# Mutating a nanobody against a cyanovirin-N domain-containing protein

The target is a cyanovirin-N domain-containing protein from Agaricomycetes.

Target sequence, possibly a single domain of the protein: MKFFTASLLSLSAVVLSVMGSTIPPATWTRIEDVSSEVNGNITALEKRGGPEYVTCYNSGTKIDRAPSVTCIDNFCASVFGTRLAPGQTVALRYYWGSFTILLSAQAINGCSWSIDKNCNRLLRKPLDECNTRGENGKQGGYVTDLCGQWRYDPGSNGSDE

Starting nanobody, numbered sequentially along the chain: QVQLVESGGGSVQAGGSLRLSCAASGYTFIIKTMGWFRQAPGKEREGVAALRVVSGRTYYADSVKGRFTVSLDNAKNTVYLQMNSLKPEDTALYYCAASRSILLDPFDPDGYDYWGQGTQVTVSA

In silico complex, binder last:
């Protein structure tokens, strides 16, 4: 067996680059963990609810939808059940050739909670409610409710916006 | 279903080294965090070292920083704890643990879903 690691997926991208012409990678080549440092006290877990507000980025890197969906699916599978103390963020940056995709979930307003089945739906809100001129040209955004903020942020060359 | 089996425990004089191994089997692809814990007689179980699988990012208790190293060998499905400069206070039963989640508090034992049976480490003066 193997533990789940990003390094297993990087091999396919390297093969595609051999002949001096660049074919875009079929998947991410590396994942960077940019989560909050350890140091938080879990209090009573909050029930989440209330209005969900999407805020769209209006500048920065634009990318296709399909890589974003692939990364959101992997992110949500990886962070399911992660408990967030107040202010903590779990965050992964996916390297996809010439661009990156930063995905994060943060506990806000003094809340504690655990990531659940809503991860995919919530991250797809800024994916699909921002930059609605077709399927591609996704520039990102975040969704905020009472206790959480979920961010989808395409980037390039070390920039997350 | 994941099973964890520790090995590599034993007796050593202070200043010595040991390497613990934790062999994982079963549905190991679901594991996101690996941890090493220890429990001395009459004391609470405490976190020692941890590793987030996706990134390889590592964490250490202050009492072991600079002396212990956690690492992962994916080809062997094995997590290691290299313990150098051992002290009598390192004497404990050492447990390997695994979580299906990325843990932001990797030394909270409640975050871990699977546990090994433990391997004894004894450090004599």
């Amino acid at each position: 067996m193997k533990f789940f690691t990003a390094s297993l997926l990087s091999l396919s991208a390297v093969v595609l680059s051999v002949m001096g012409s660049t074919i875009p990678p079929a998947t991410w080549t590396r994942i960077e963990d940019v989560s909050s440092e350890v140091n938080g006290n879990i209090t009573a877990l909050e029930k989440r609810g209330g209005p969900e507000y999407v805020t769209c980025y209006n500048s920065g890197t634009k990318i296709d939808r399909a890589p974003s969906v692939t990364c959101i699916d992997n992110f949500c599978a990886s962070v399911f059940g992660t408990r967030l103390a107040p202010g903590q963020t779990v965050a992964l940056r996916y390297y996809w050739g010439s661009f990156t995709i930063l995905l994060s979930a943060q506990a806000i307003n003094g809340c504690s909670w655990s990531i659940d089945k809503n991860c995919n739906r919530l991250l797809r809100k800024p994916l699909d409610e921002c930059n609605t001129r077709g399927e591609n040209g996704k520039q990102g955004g975040y969704v905020t409710d009472l206790c959480g903020q979920w961010r989808y942020d395409p980037g390039s060359n070390g920039s997350d916006e | 279903q994941v099973q964890l089996v520790e090995s590599g425990g034993g007796s050593v004089q202070a200043g010595g080294s040991l390497r613990l191994s934790c062999a994982a089997s079963g549905y190991t692809f679901i594991i996101k965090t690996m941890g090493w814990f220890r429990q001395a007689p009459g004391k609470e179980r405490e976190g020692v070292a941890a590793l987030r699988v996706v990134s390889g990012r590592t964490y250490y208790a202050d009492s072991v920083k600079g002396r212990f190293t956690v690492s992962l060998d994916n080809a062997k499905n094995t997590v290691y704890l290299q313990m150098n400069s051992l002290k009598p206070e390192d004497t404990a039963l050492y447990y390997c643990a695994a979580s299906r989640s990325i843990l932001l508090d990797p030394f909270d034992p409640d975050g871990y879903d699977y546990w090994g049976q433990g391997t004894q480490v004894t450090v004599s003066a």

All structures here are computed models of the binder with its target, and the outcomes are predictions drawn from them, not measurements.

## CDR3 and CDR2 at the target surface

The first round changes Ser101 to Gly in the binder's CDR3, where the serine donates a hydrogen bond to the backbone of target Phe80. Predicted binding is far weaker, and the starting design remains the parent. The model cannot place the variant reliably on the target. Glycine removes the side chain and frees the backbone, so it may loosen a stretch of CDR3 that needs to hold its shape.

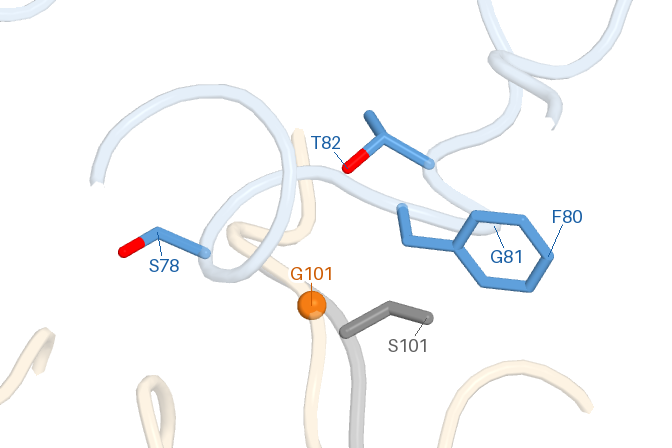
Ser101 to Gly near target Ser78, Phe80, Gly81 and Thr82, with the old side chain in gray, the new one in orange and target residues in blue. Only one of the repeated predictions is pictured each time, with dashes for its possible hydrogen bonds; the text counts only contacts that most of the models share.

In CDR2, Ser55 lies against target Asp33 and hydrogen-bonds to it. With Ser55 to Ile, the design is much less likely to bind, by the model, and is set aside. No dependable binding arrangement emerges. A branched hydrocarbon is probably too bulky and too nonpolar to sit beside the aspartate's carboxylate.

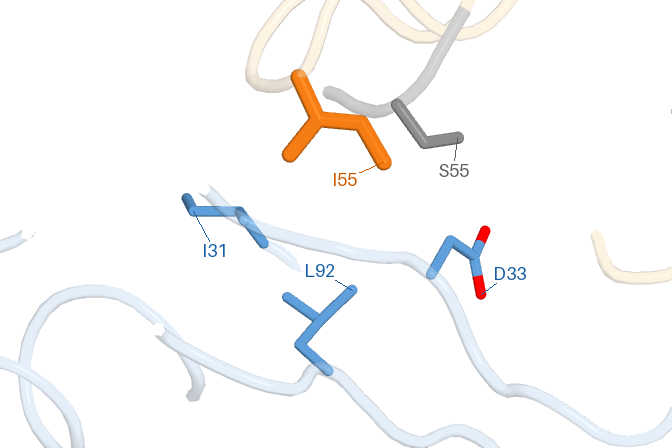
Ser55 to Ile, with target Ile31, Asp33 and Leu92.

Next comes Asp105 to Asn, at a CDR3 residue that only grazes target Gly40. Predicted binding is stronger, and this variant becomes the parent. The asparagine brushes target Asn39, Gly40, Ile42, Arg83 and Gln88, though none of these contacts is firm enough to explain the gain. One possibility is that a neutral amide is easier to bring near this surface than a charged group of similar shape.

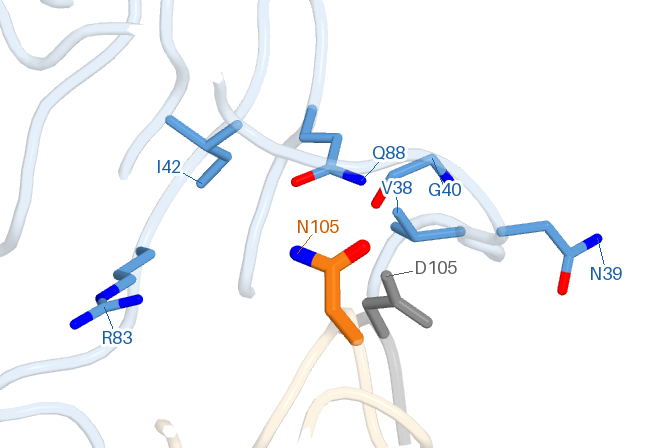
Asp105 to Asn, with target Val38, Asn39, Gly40, Ile42, Arg83 and Gln88.

## The CDR1 loop

Phe29 of the binder has no consistent contact with the target. Changing Phe29 to Gln leaves predicted binding about the same, so the parent is kept. The glutamine faintly touches target Met1 and Lys2, and binder Ile102 picks up a contact with target Val90, but neither seems to add much.

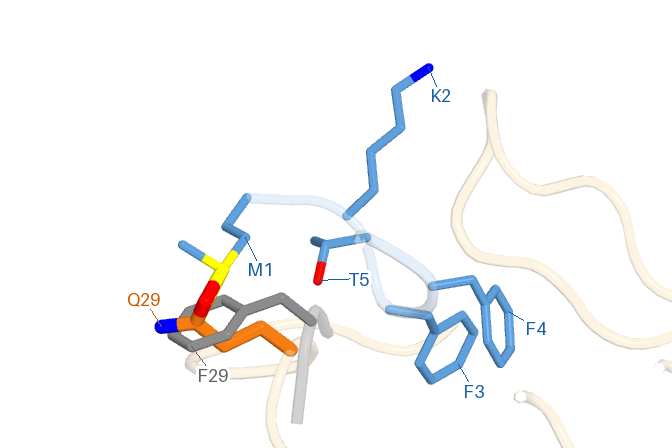
Phe29 to Gln beside target residues Met1 to Thr5.

Further along the loop, Lys32 rests on target Ser78, and this round changes Lys32 to Gly. By the model, the variant is far less likely to bind, and it is dropped. The glycine makes no lasting contact with the target. The long lysine side chain probably supplies useful packing at Ser78, although added flexibility in the loop could also contribute to the loss.

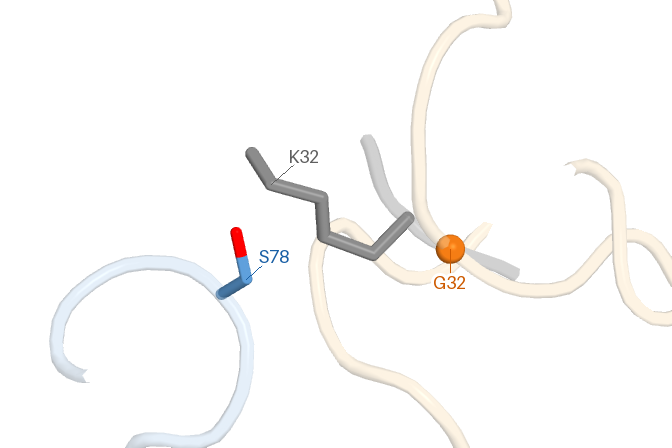
Lys32 to Gly, with target Ser78.

Thr28 to Asp puts a negative charge at a binder position that does not engage the target. Predicted binding is essentially unchanged, and the mutation is not retained. The aspartate also stays clear of the target, presumably leaving its charge in solvent.

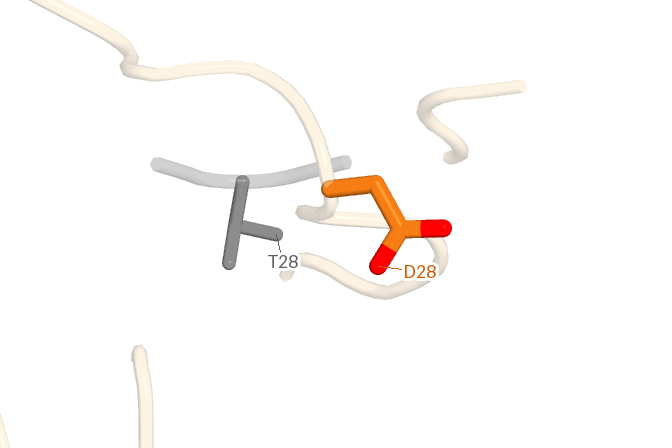
Thr28 to Asp, with the old binder laid onto the new pose and no target residue near enough to draw.

The parent's Phe29, still without a regular partner on the target, is varied again with Phe29 to Ser. The design is about as likely to bind as before, by the model, and the parent stands. Serine finds no partner either. An aromatic ring, an amide and a small hydroxyl all fare alike here, which suggests that the interface asks little of this position.

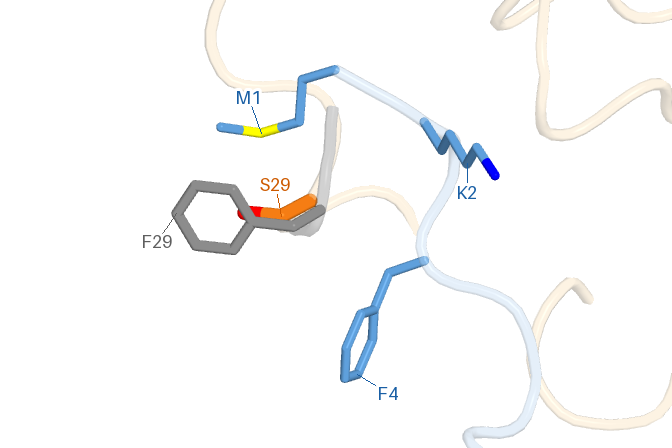
Phe29 to Ser, with target Met1, Lys2 and Phe4.

## CDR2 and the neighbouring CDR1

Binder Arg57 forms a salt bridge with target Glu37 and a hydrogen bond to the backbone of target Asp33. Arg57 to Leu makes predicted binding much weaker and is discarded. The position of the variant on the target becomes uncertain. Leucine has neither the charge nor the hydrogen-bond donors of arginine, and this acidic loop and strand appear to need them.

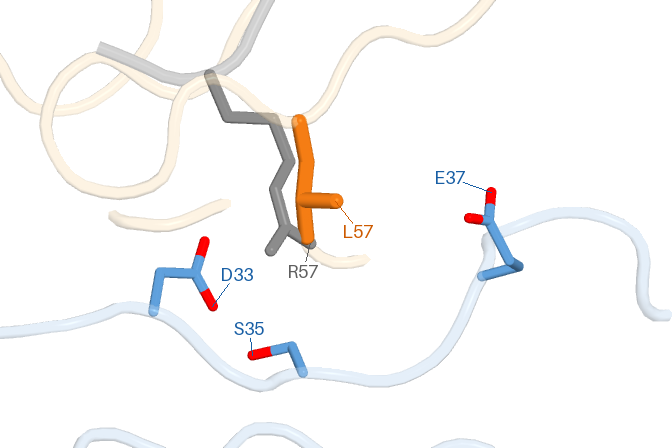
Arg57 to Leu, with target Asp33, Ser35 and Glu37.

The following round changes the binder's Ile31 to Val, shortening a CDR1 side chain that has no stable target contact. Predicted binding holds roughly level, and the parent is unchanged. Valine likewise stays off the target. Elsewhere, binder Ile102 gains contact with target Val90, while binder Ser55 loses its hydrogen bond to target Asp33. That bond may therefore be less important than having a small polar residue at position 55.

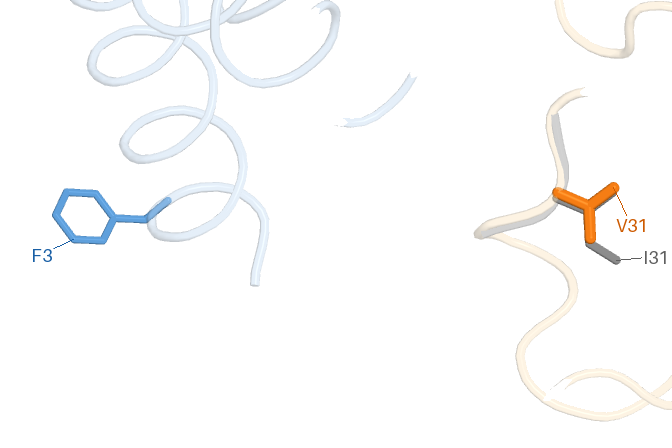
Binder Ile31 to Val, with target Phe3.

Val53 sits among CDR2 residues that touch the target but makes no persistent contact itself. After Val53 to Ser, the design is neither more nor less likely to bind, by the model, and is not carried forward. The serine does not engage the target, which probably explains the tolerance. Binder Arg57 adds a salt bridge to target Asp33, without evident benefit.

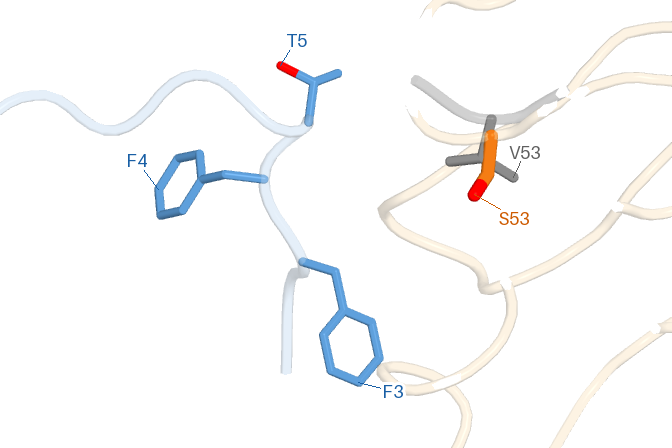
Val53 to Ser, with target Phe3, Phe4 and Thr5.

Its neighbour in the binder, Arg52, lies against target Asp33 and forms a salt bridge with it. The mutation Arg52 to Tyr gives far weaker predicted binding, and the parent is kept. The model finds no convincing way to dock the variant. Tyrosine can donate a hydrogen bond, but its rigid, neutral ring is probably a poor substitute for a flexible, positive side chain facing a carboxylate.

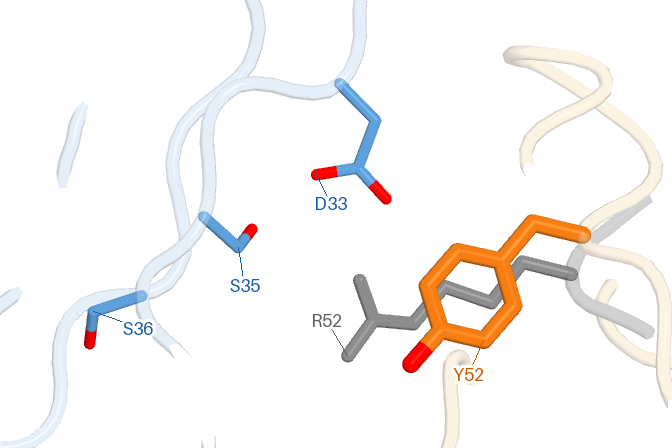
Arg52 to Tyr, with target Asp33, Ser35 and Ser36.

## CDR3 near target Arg83, and CDR1 position 31

Asp110 in CDR3 makes only glancing contact with target Arg83. Changing Asp110 to Leu has little effect on predicted binding, and the mutation is left out. Leucine touches Arg83 just as lightly. Binder Ile102 again gains target Val90, and binder Ser55 again loses its hydrogen bond to target Asp33. Although aspartate and arginine carry opposite charges, their attraction seems to count for little here.

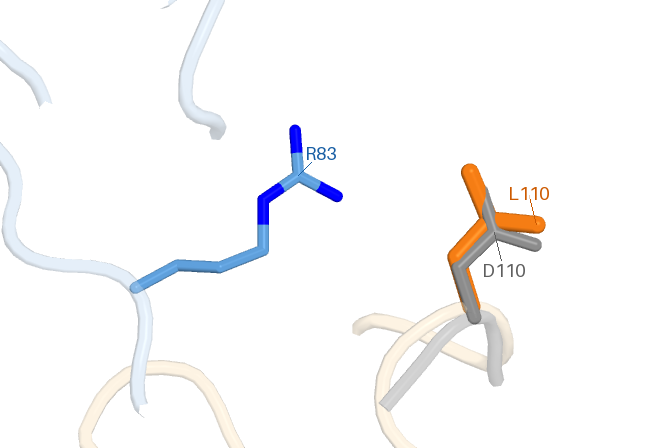
Asp110 to Leu, with target Arg83.

Back in CDR1, Ile31 to Arg places a long, charged side chain where the binder's isoleucine has no sustained target contact. By the model, the variant is about as likely to bind as the parent, which stays. The arginine forms no regular contact either. As with valine, the likely explanation is that this side chain lies outside the interface.

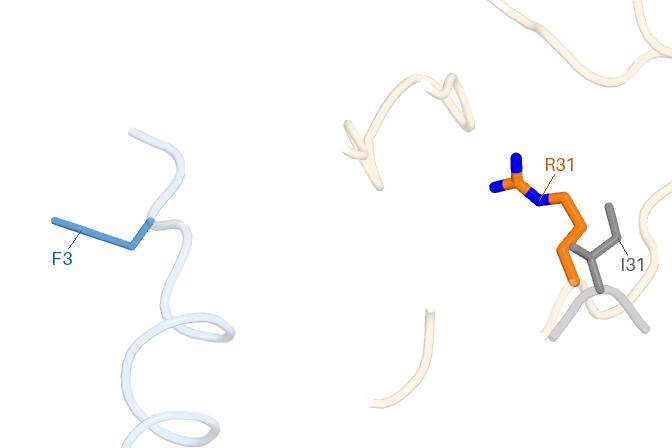
Binder Ile31 to Arg, with target Phe3.

Asp110 to Trp then puts a large ring in place of the binder aspartate that skims target Arg83. Predicted binding again stays much the same, and the parent is retained. The tryptophan does pack against Arg83, but binder Leu104 loses its contact with target Thr82. The two changes may offset each other, or this position may simply matter little, as the leucine variant suggests.

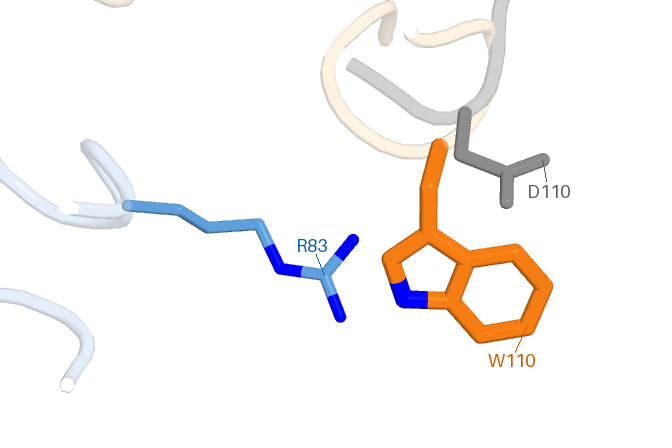
Asp110 to Trp, with target Arg83.

## CDR3 against the target's helix and strands

Binder Ile102 packs against target Ser78 and Leu92, and its backbone hydrogen-bonds to target Thr82 and to the backbone of Ser78. With Ile102 to Thr, the design is more likely to bind, by the model, and becomes the new parent. The threonine keeps the backbone bond to Thr82, and its hydroxyl bonds to the backbone of Ser78.

The surroundings also rearrange. Binder Val54 leaves target Ile31 and takes over the packing on Ser78 and Leu92, binder Arg57 gains a salt bridge to target Asp33, and binder Ser101 loses its hydrogen bond to target Phe80. Threonine keeps the branched shape of isoleucine but is smaller and polar, so it plausibly satisfies a backbone group while making room for Val54.

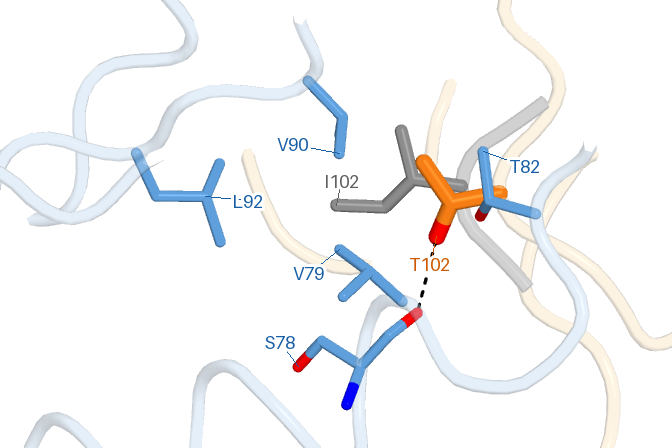
Ile102 to Thr, with target Ser78, Val79, Thr82, Val90 and Leu92.

Binder Leu104 nestles among Thr82, Leu84, Gln88 and Val90 on the target's strands. Leu104 to Phe leaves the design far less likely to bind, by the model, and the leucine stays. The variant has no well-defined placement on the target. Since both residues are hydrophobic, shape is the probable cause: a larger, flat ring may not fit where leucine does.

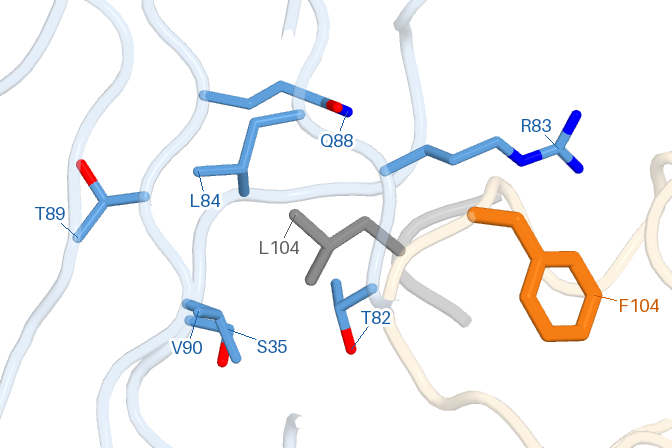
Leu104 to Phe, with the variant laid onto the earlier design's pose near target Thr82, Leu84, Gln88 and Val90.

In the current parent, Ser101 only brushes target Phe80, Gly81 and Thr82. Ser101 to Ile strengthens predicted binding and is adopted. The isoleucine packs against Gly81, whose lack of a side chain leaves the target backbone accessible. Binder Tyr59 also shifts its packing from target Val38 to Glu37, and binder Pro106 loses contact with Val38. Together with the glycine result, though that came from an earlier parent, this suggests that position 101 benefits from a side chain that fills space and restrains the loop, and does not need a hydroxyl.

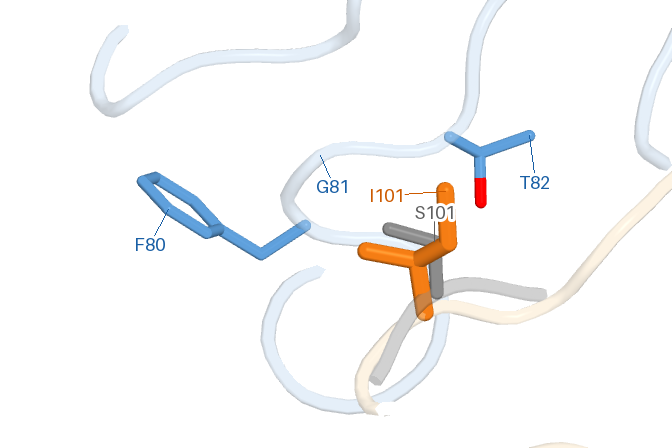
Ser101 to Ile, with target Phe80, Gly81 and Thr82.

## The resulting interface

The best design overall carries Asp105 to Asn, Ile102 to Thr and Ser101 to Ile, all in CDR3. Its predicted binding is far stronger than that of the starting nanobody, and its interface is modelled with confidence. In this complex, binder Asn105 hydrogen-bonds to target Gln88, binder Tyr59 to target Glu37, and binder Lys32 to the backbone of target Ala77.

Final sequence: QVQLVESGGGSVQAGGSLRLSCAASGYTFIIKTMGWFRQAPGKEREGVAALRVVSGRTYYADSVKGRFTVSLDNAKNTVYLQMNSLKPEDTALYYCAASRITLLNPFDPDGYDYWGQGTQVTVSA

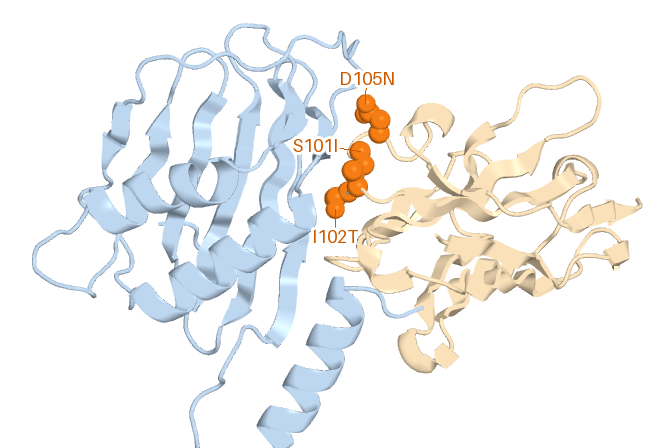
The whole final complex, with the target in pale blue, the binder in pale orange and the side chains that differ from the start as orange spheres.

The predictions favor a binder that meets the target's acidic Asp33 and Glu37 with arginines at positions 52 and 57 and a small polar serine at 55. Around target Ser78, they favor the long side chain of Lys32 and the hydroxyl of Thr102, with Val54 covering Ser78 and Leu92. The rest of the CDR3 contact is best served by a branched hydrophobic residue at 101 against target Gly81, leucine at 104 against Thr82, Leu84, Gln88 and Val90, and a neutral amide at 105 near Gln88.

The changes to avoid, on these predictions, are uncharged replacements for either arginine, hydrophobic bulk at 55, an aromatic ring at 104, and glycine at 32 or 101. Binder positions 28, 29, 31, 53 and 110 tolerate the substitutions tried, but none of those offers a clear gain in predicted binding.